User: An exposed tyrosine sits on a helix of my target, one turn from a phenylalanine and close to several lysines. The target is a four helix bundle protein from Candidatus Magasanikbacteria, possibly just one domain of it, and the starting design is a 63-residue minibinder.

Target: MQDYHNLKLWKESLEFVKLVYRLVKMFPADEMYGLTSQLRRAAVSVMANVVEGRGKKTDKDFLKFLYISNGSLNECQCYFELAKELDYISEKQFDFIYKKSKEVGFLLYKLINSLSLQGQ

Starting binder: SKSKGMSREEKIAYGAEILEANPQVFRQLSNNLGQPYDSPREMAEELAELGKIDDFLEHEESR

In silico complex, binder last:
Amino acid sequence: MQDYHNLKLWKESLEFVKLVYRLVKMFPADEMYGLTSQLRRAAVSVMANVVEGRGKKTDKDFLKFLYISNGSLNECQCYFELAKELDYISEKQFDFIYKKSKEVGFLLYKLINSLSLQGQ
Amino acid sequence: SKSKGMSREEKIAYGAEILEANPQVFRQLSNNLGQPYDSPREMAEELAELGKIDDFLEHEESR
Repeated sequence: MQDYHNLKLWKESLEFVKLVYRLVKMFPADEMYGLTSQLRRAAVSVMANVVEGRGKKTDKDFLKFLYISNGSLNECQCYFELAKELDYISEKQFDFIYKKSKEVGFLLYKLINSLSLQGQ
Repeated sequence: SKSKGMSREEKIAYGAEILEANPQVFRQLSNNLGQPYDSPREMAEELAELGKIDDFLEHEESR
């Protein structure tokens, strides 16, 4: 079960979290307990739910955590849009981080799809 | 593989055909990428921009 897809998803989700942590340093200090905090929590949740799901005995339970992970990823994307609209980040910074989020999303798609098909 | 030897444009068109024929895949991938797409073609173009079009085609051919 621990194959190339699981390892790649974990590595890419970790890299994504690190990039988010660097990105929020651009946010105003008064967002420390606002958008900065919310975005960091959501980003960590992407990675944490992938790891949590890996420890489950069944594919059905694993899928539940992968769906939670993807929900947290969509939450991050919402915050990236807001940060761009508030001029906390440039359009170039937005395009870069959003692209990274989509790469993680694609890896989530492959794993979710594979586990769903195997359950049939 | 059917995609072997295809140009980038041919791969996008092939990916769009797969997405058109499989609306459940289109919907699921839209959720995973985090945005709606106006068409299967738009999504296939995005996959190419992400550098994921080959990976997508290989994944779908292995189903």

How do they meet?

Advisor: The structures and changes in binding described here are all predictions, with no measurement behind them. Those aromatics are the target's Tyr109 and Phe106. The binder's Val25, Gln28 and Leu29 lie against Tyr109, its Leu33 and Leu47 against Phe106, and its Phe56 against both. Binder Glu46 and Asp55 form salt bridges with target Lys102 and Lys110, respectively. Each trial is compared with the baseline, the best design so far.

User: What happens with Leu50 to Val in the binder's helix 3, plus Lys52 to Arg in helix 4?

Advisor: The pair is predicted to impair binding. Valine keeps leucine's contacts with target Lys99 and Lys102. Arginine stays against target Phe106 but loses Glu103, and still puts positive charge near the target's Lys8. Either mutation could be responsible.

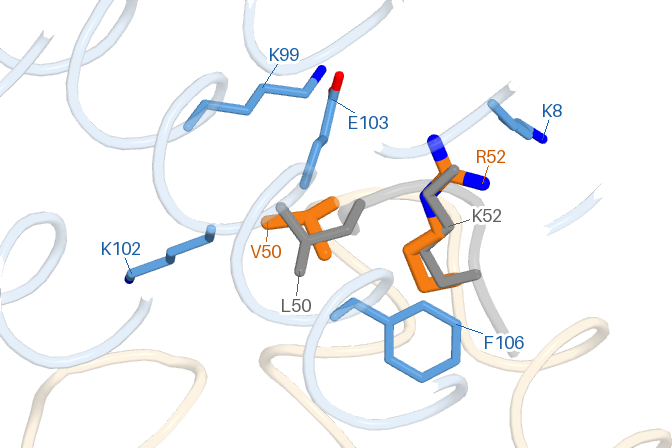
Leu50 to Val and Lys52 to Arg, with old side chains gray, new ones orange, and target Lys8, Lys99, Lys102, Glu103 and Phe106 blue. Each close-up shows one of several predicted models, with close polar atoms joined by dashes; the text counts only contacts that most of the models share.

User: And Gly34 to Thr, in the loop after helix 2?

Advisor: This mutation is predicted to impair binding. Glycine only grazes target Asn74, Gln77 and Tyr98. Threonine touches Gln77 and hydrogen bonds to it, but the backbone of binder Leu33 loses its own bond to that residue. The loop may need glycine's flexibility to position its backbone.

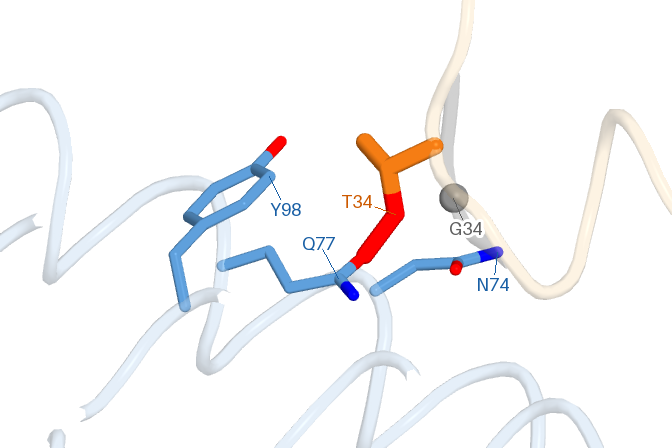
Gly34 to Thr, with target Asn74, Gln77 and Tyr98.

User: What about Leu50 to Ser?

Advisor: Serine is predicted to impair binding. It has no lasting contact with the target, whereas leucine rests against Lys99 and Lys102. Lysine's long hydrocarbon stem offers a greasy surface that serine is probably too short and polar to cover. Binder Lys52 no longer sits near target Lys8, but any relief from repulsion is insufficient.

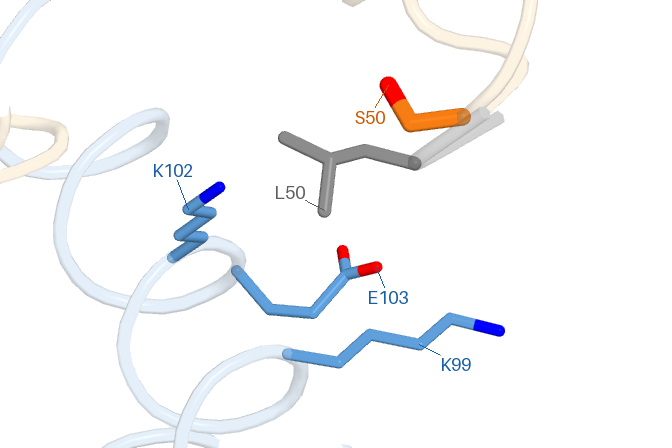
Leu50 to Ser, with target Lys99, Lys102 and Glu103.

User: And Leu50 to His?

Advisor: Histidine is predicted to impair binding severely. The binder can no longer be placed reliably, so the new contacts are unknown. A rigid, polar ring may fit poorly against the lysine stems that leucine covers.

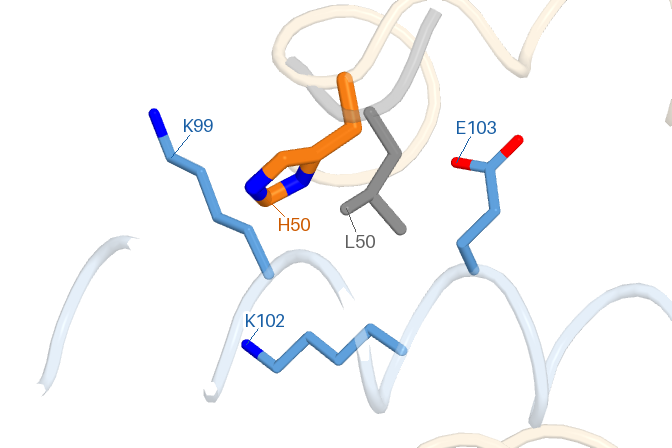
Leu50 to His, with target Lys99, Lys102 and Glu103.

User: How do Leu29 to Ile in helix 2 and Leu47 to Lys in helix 3 fare together?

Advisor: They are predicted to impair binding greatly, leaving no trustworthy arrangement of the complex. In the baseline, Leu29 meets target Tyr109 and Leu47 meets target Phe106. Isoleucine branches closer to the backbone, while lysine brings charge to a hydrophobic contact. Either could disturb the fit.

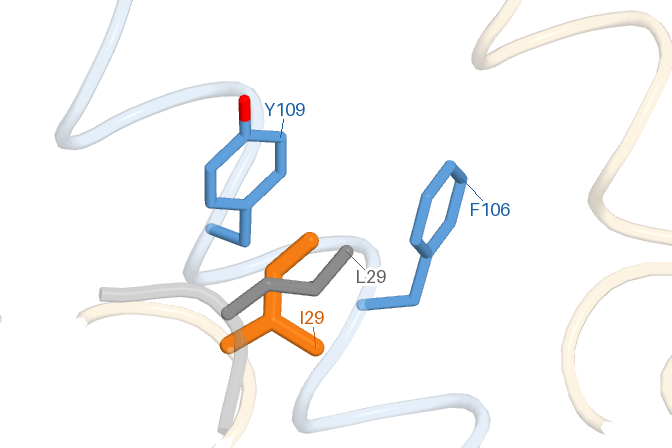
Leu29 to Ile, with the variant overlaid on the earlier design's pose beside target Phe106 and Tyr109.

User: What of Lys52 to Glu with His59 to Lys, both in helix 4?

Advisor: Together they are predicted to impair binding. Glutamate removes the like-charge pairing with target Lys8 and keeps Phe106, but loses Glu103. Histidine lies against target Tyr109 and Lys110 and hydrogen bonds to Asn113, whereas lysine merely touches Asn113. Elsewhere, binder Leu29 gains target Phe106 and binder Asn32 loses target Gly105. Losing the ring may outweigh any charge benefit, though the effects cannot be separated.

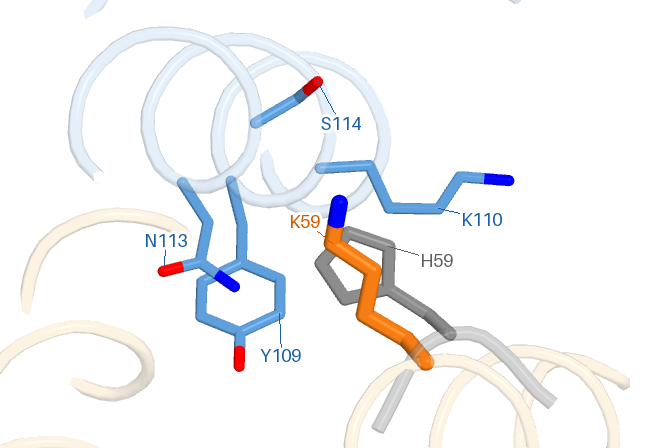
His59 to Lys, with target Tyr109, Lys110, Asn113 and Ser114.

User: What does Phe56 to Leu do in that helix?

Advisor: It is predicted to impair binding sharply. Phenylalanine reaches both target aromatics, while leucine retains only Phe106. Binder Leu29 picks up a contact with Phe106 without making up the loss. Greasiness alone seems insufficient here, and a broad, flat ring probably fills the space better.

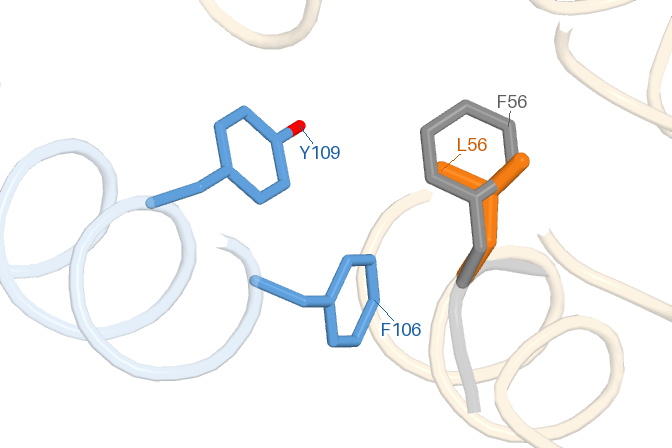
Phe56 to Leu, with target Phe106 and Tyr109.

User: And Gln35 to His, in the loop?

Advisor: Histidine is predicted to improve binding, and it joins the baseline. Glutamine hydrogen bonds to target Lys102, which histidine only brushes, so these contacts do not explain the gain. The new baseline also has a hydrogen bond from the backbone of binder Gly34 to target Tyr98, so an effect on loop shape is possible.

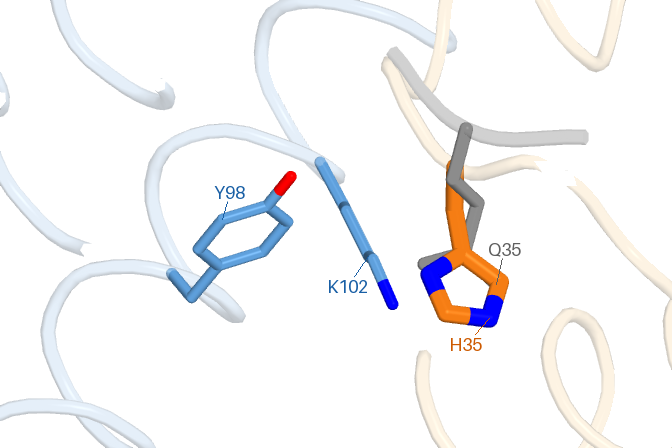
Gln35 to His, with target Tyr98 and Lys102.

User: From there, what about His35 to Leu with Arg63 to Ile, at the binder's tail?

Advisor: This combination is predicted to impair binding heavily. Leucine trades a glancing touch on target Lys102 for contact with Tyr98. Isoleucine keeps target Leu117 but cannot make arginine's hydrogen bond to Asn113. The binder also loses Gly34's bond to Tyr98, Asn32's packing against Asn70 and His59's against Tyr109. Both ends of the interface seem disturbed, and neither mutation can be singled out.

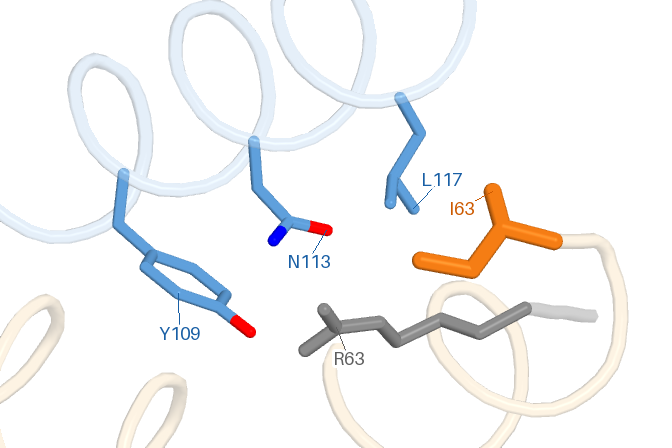
Arg63 to Ile, with target Tyr109, Asn113 and Leu117.

User: And Leu33 to Arg in helix 2, with Glu46 to Arg in helix 3?

Advisor: These are predicted to impair binding drastically, and the binder's placement becomes uncertain. In the baseline, Leu33 lies against target Lys102 and Phe106, and Glu46 pairs with Lys102. Arginines at both positions would crowd positive charge around that lysine, a plausible source of repulsion.

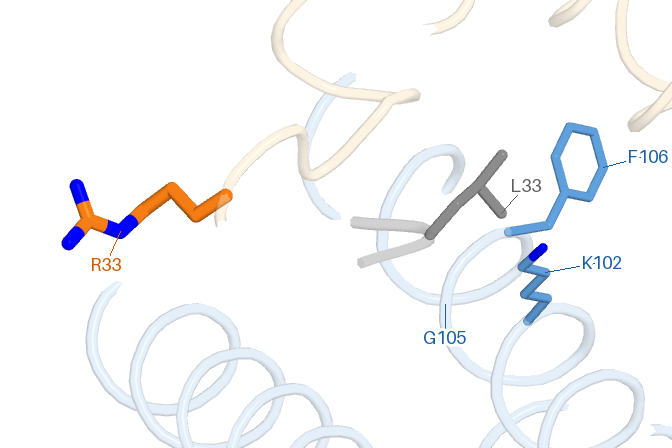
Leu33 to Arg, with the variant overlaid on the earlier design's pose beside target Lys102, Gly105 and Phe106.

User: What about Leu29 to Lys with Phe56 to Met?

Advisor: The two are predicted to impair binding severely, with no dependable model of the complex. Lysine puts charge where leucine meets target Tyr109, and flexible methionine replaces the ring that in this baseline touches Phe106. The result fits a need for a ring at 56, but does not isolate it.

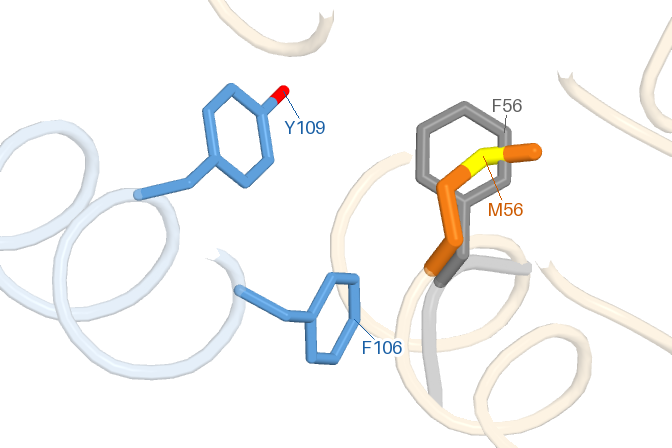
Phe56 to Met, with the variant overlaid on the earlier design's pose beside target Phe106 and Tyr109.

User: How does Leu33 to Gln do alone?

Advisor: Even alone, it is predicted to impair binding greatly. Glutamine still touches target Lys102, but the contact with Phe106 and the backbone bond to Gln77 disappear. A polar amide is probably a poor substitute for leucine against an aromatic ring.

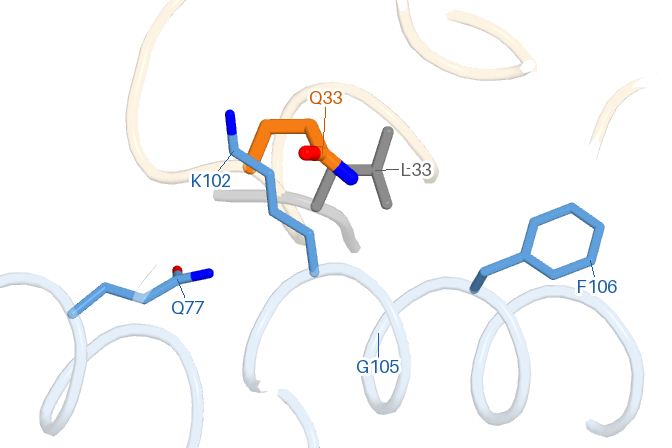
Leu33 to Gln, with target Gln77, Lys102, Gly105 and Phe106.

User: And His59 to Phe?

Advisor: This trial is predicted to improve binding, so Phe59 enters the baseline. Phenylalanine keeps histidine's contacts with target Tyr109 and Lys110 and extends to Asn113 and Ser114. Binder Arg63 also settles against Asn113. The larger, less polar ring likely covers this stretch of helix more fully.

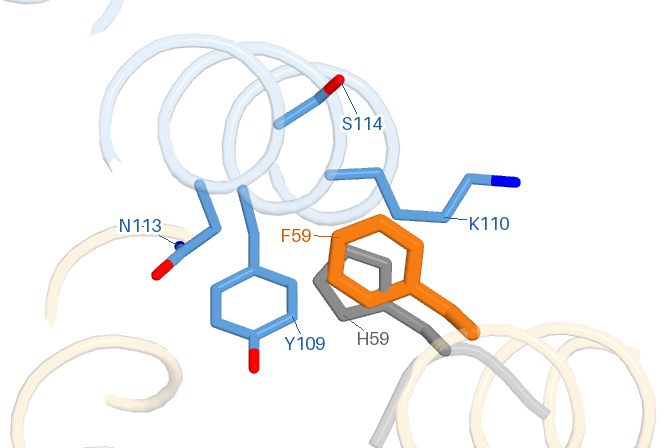
His59 to Phe, with target Tyr109, Lys110, Asn113 and Ser114.

User: What happens with Leu33 to Asn?

Advisor: Asparagine is predicted to impair binding sharply. It keeps none of leucine's contacts with target Gln77, Lys102 or Phe106. The losses spread along helix 2, where binder Gln28 and Asn32 leave target Tyr109 and the backbone of binder Asn31 loses its bond to target Asn70. Asparagine is close to leucine in shape, which suggests that leucine's hydrophobicity anchors this helix.

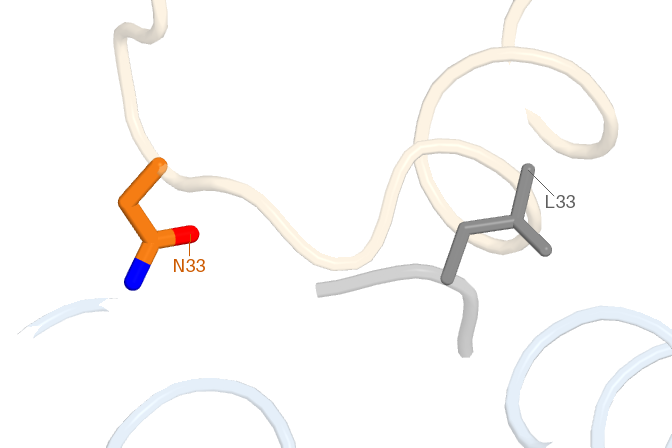
Leu33 to Asn, with the old binder overlaid on the new pose and no target residue near enough to draw.

User: And Phe56 to Tyr?

Advisor: The added hydroxyl is predicted to impair binding. Tyrosine keeps target Phe106 and also reaches Tyr109, so the contacts do not account for the decline. The hydroxyl may be awkward to accommodate in hydrophobic surroundings.

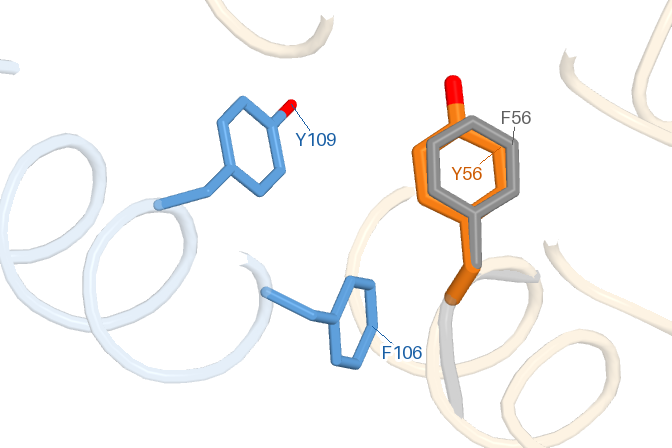
Phe56 to Tyr, with target Phe106 and Tyr109.

User: What about Glu49 to Ile in helix 3, with Arg63 to Lys?

Advisor: Binding is predicted to stay essentially unchanged, and neither is carried forward. Position 49 only skims target Lys99 with either side chain. Lysine at 63 keeps the hydrogen bond to target Asn113 and the contact with Leu117, and adds a bond to Tyr109 while losing packing against Asn113. One long hydrogen bond donor seems able to replace another here.

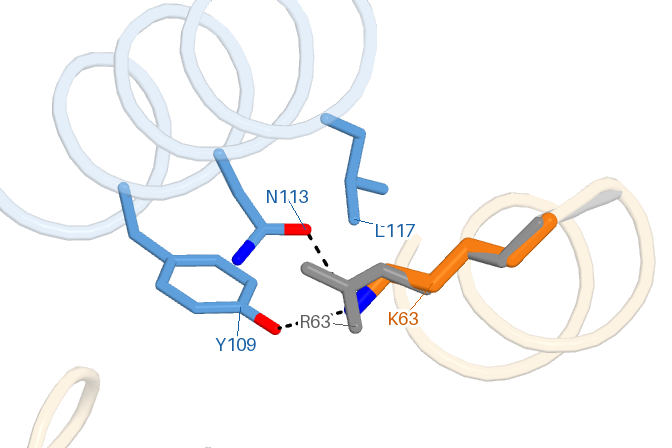
Arg63 to Lys, with target Tyr109, Asn113 and Leu117.

User: And Asp38 to Glu, in the loop before helix 3, with Glu46 to Asp?

Advisor: These swaps are predicted to improve binding, and both join the baseline. Position 38 makes no persistent target contact before or after. Asp46 keeps the salt bridge to target Lys102 without glutamate's packing against it, and binder Arg63 gains a hydrogen bond to target Tyr109. The contacts give no clear cause, and neither swap can take the credit alone.

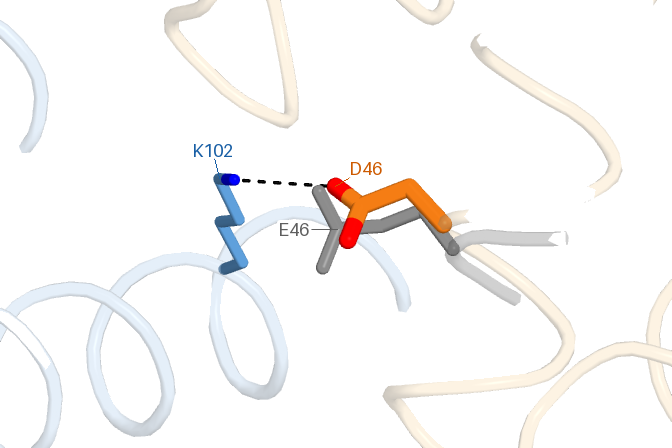
Glu46 to Asp, with target Lys102.

User: What does Asp46 to Tyr do?

Advisor: It is predicted to impair binding heavily. The salt bridge to target Lys102 vanishes, and tyrosine finds no stable partner. Binder Gly34 and Arg63 lose their bonds to target Tyr98 and Tyr109. New contacts from binder Leu29 to Phe106 and binder Phe56 to Tyr109 do not compensate for what is probably an important charge pair.

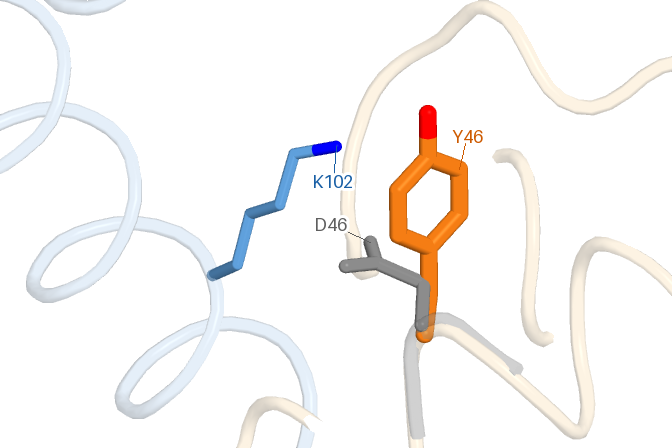
Asp46 to Tyr, with target Lys102.

User: And Asp46 to Trp?

Advisor: Tryptophan is also predicted to impair binding greatly. It does lie against target Lys102, and the backbone of binder Leu33 gains a bond to that lysine, but the salt bridge and Arg63's bond to target Tyr109 are lost. Together with tyrosine, this suggests that position 46 needs negative charge more than bulk.

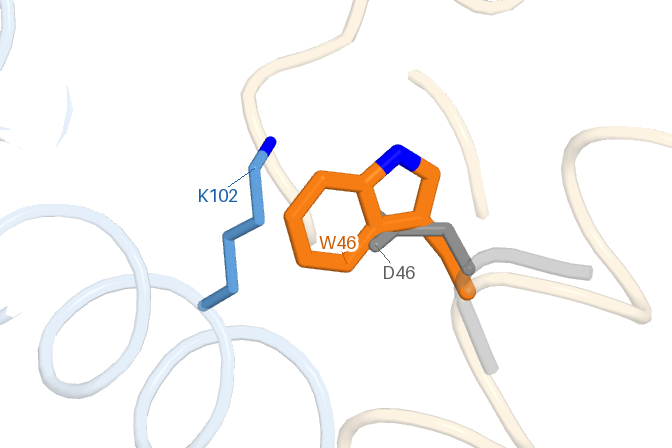
Asp46 to Trp, with target Lys102.

User: Which design comes out best overall?

Advisor: The one carrying Gln35 to His, Asp38 to Glu, Glu46 to Asp and His59 to Phe. It is predicted to bind far better than the starting design, and its interface is modelled with confidence.

Final binder: SKSKGMSREEKIAYGAEILEANPQVFRQLSNNLGHPYESPREMAEDLAELGKIDDFLEFEESR

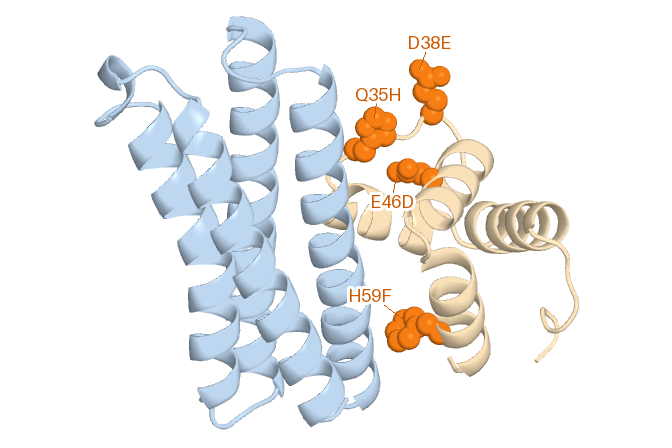
The whole final complex, with the target pale blue, the binder pale orange and side chains that differ from the start as orange spheres.

User: So what does this target want from a binder?

Advisor: The predictions favor hydrophobic cover for target Phe106 and Tyr109. That means leucine at binder position 33 and phenylalanine at 56 and 59, along with the leucines at 29 and 47, though those two change only in paired trials. Around target Lys102, they favor an acid at 46 and a leucine at 50 that also covers Lys99.

At the edges, they favor Gly34 and His35 in the binder's loop, and probably arginine or lysine at 63 to hydrogen bond with target Asn113 and Tyr109. Binder Asn31 and Asn32 keep their bonds to target Asn70, and Asp55 its salt bridge to Lys110, but none is varied.

The choices to avoid are polar side chains at 33 or 50, aromatics at 46, leucine or tyrosine at 56, and probably extra positive charge near Lys102. An added contact does not by itself improve predicted binding, as Thr34 and Tyr56 show.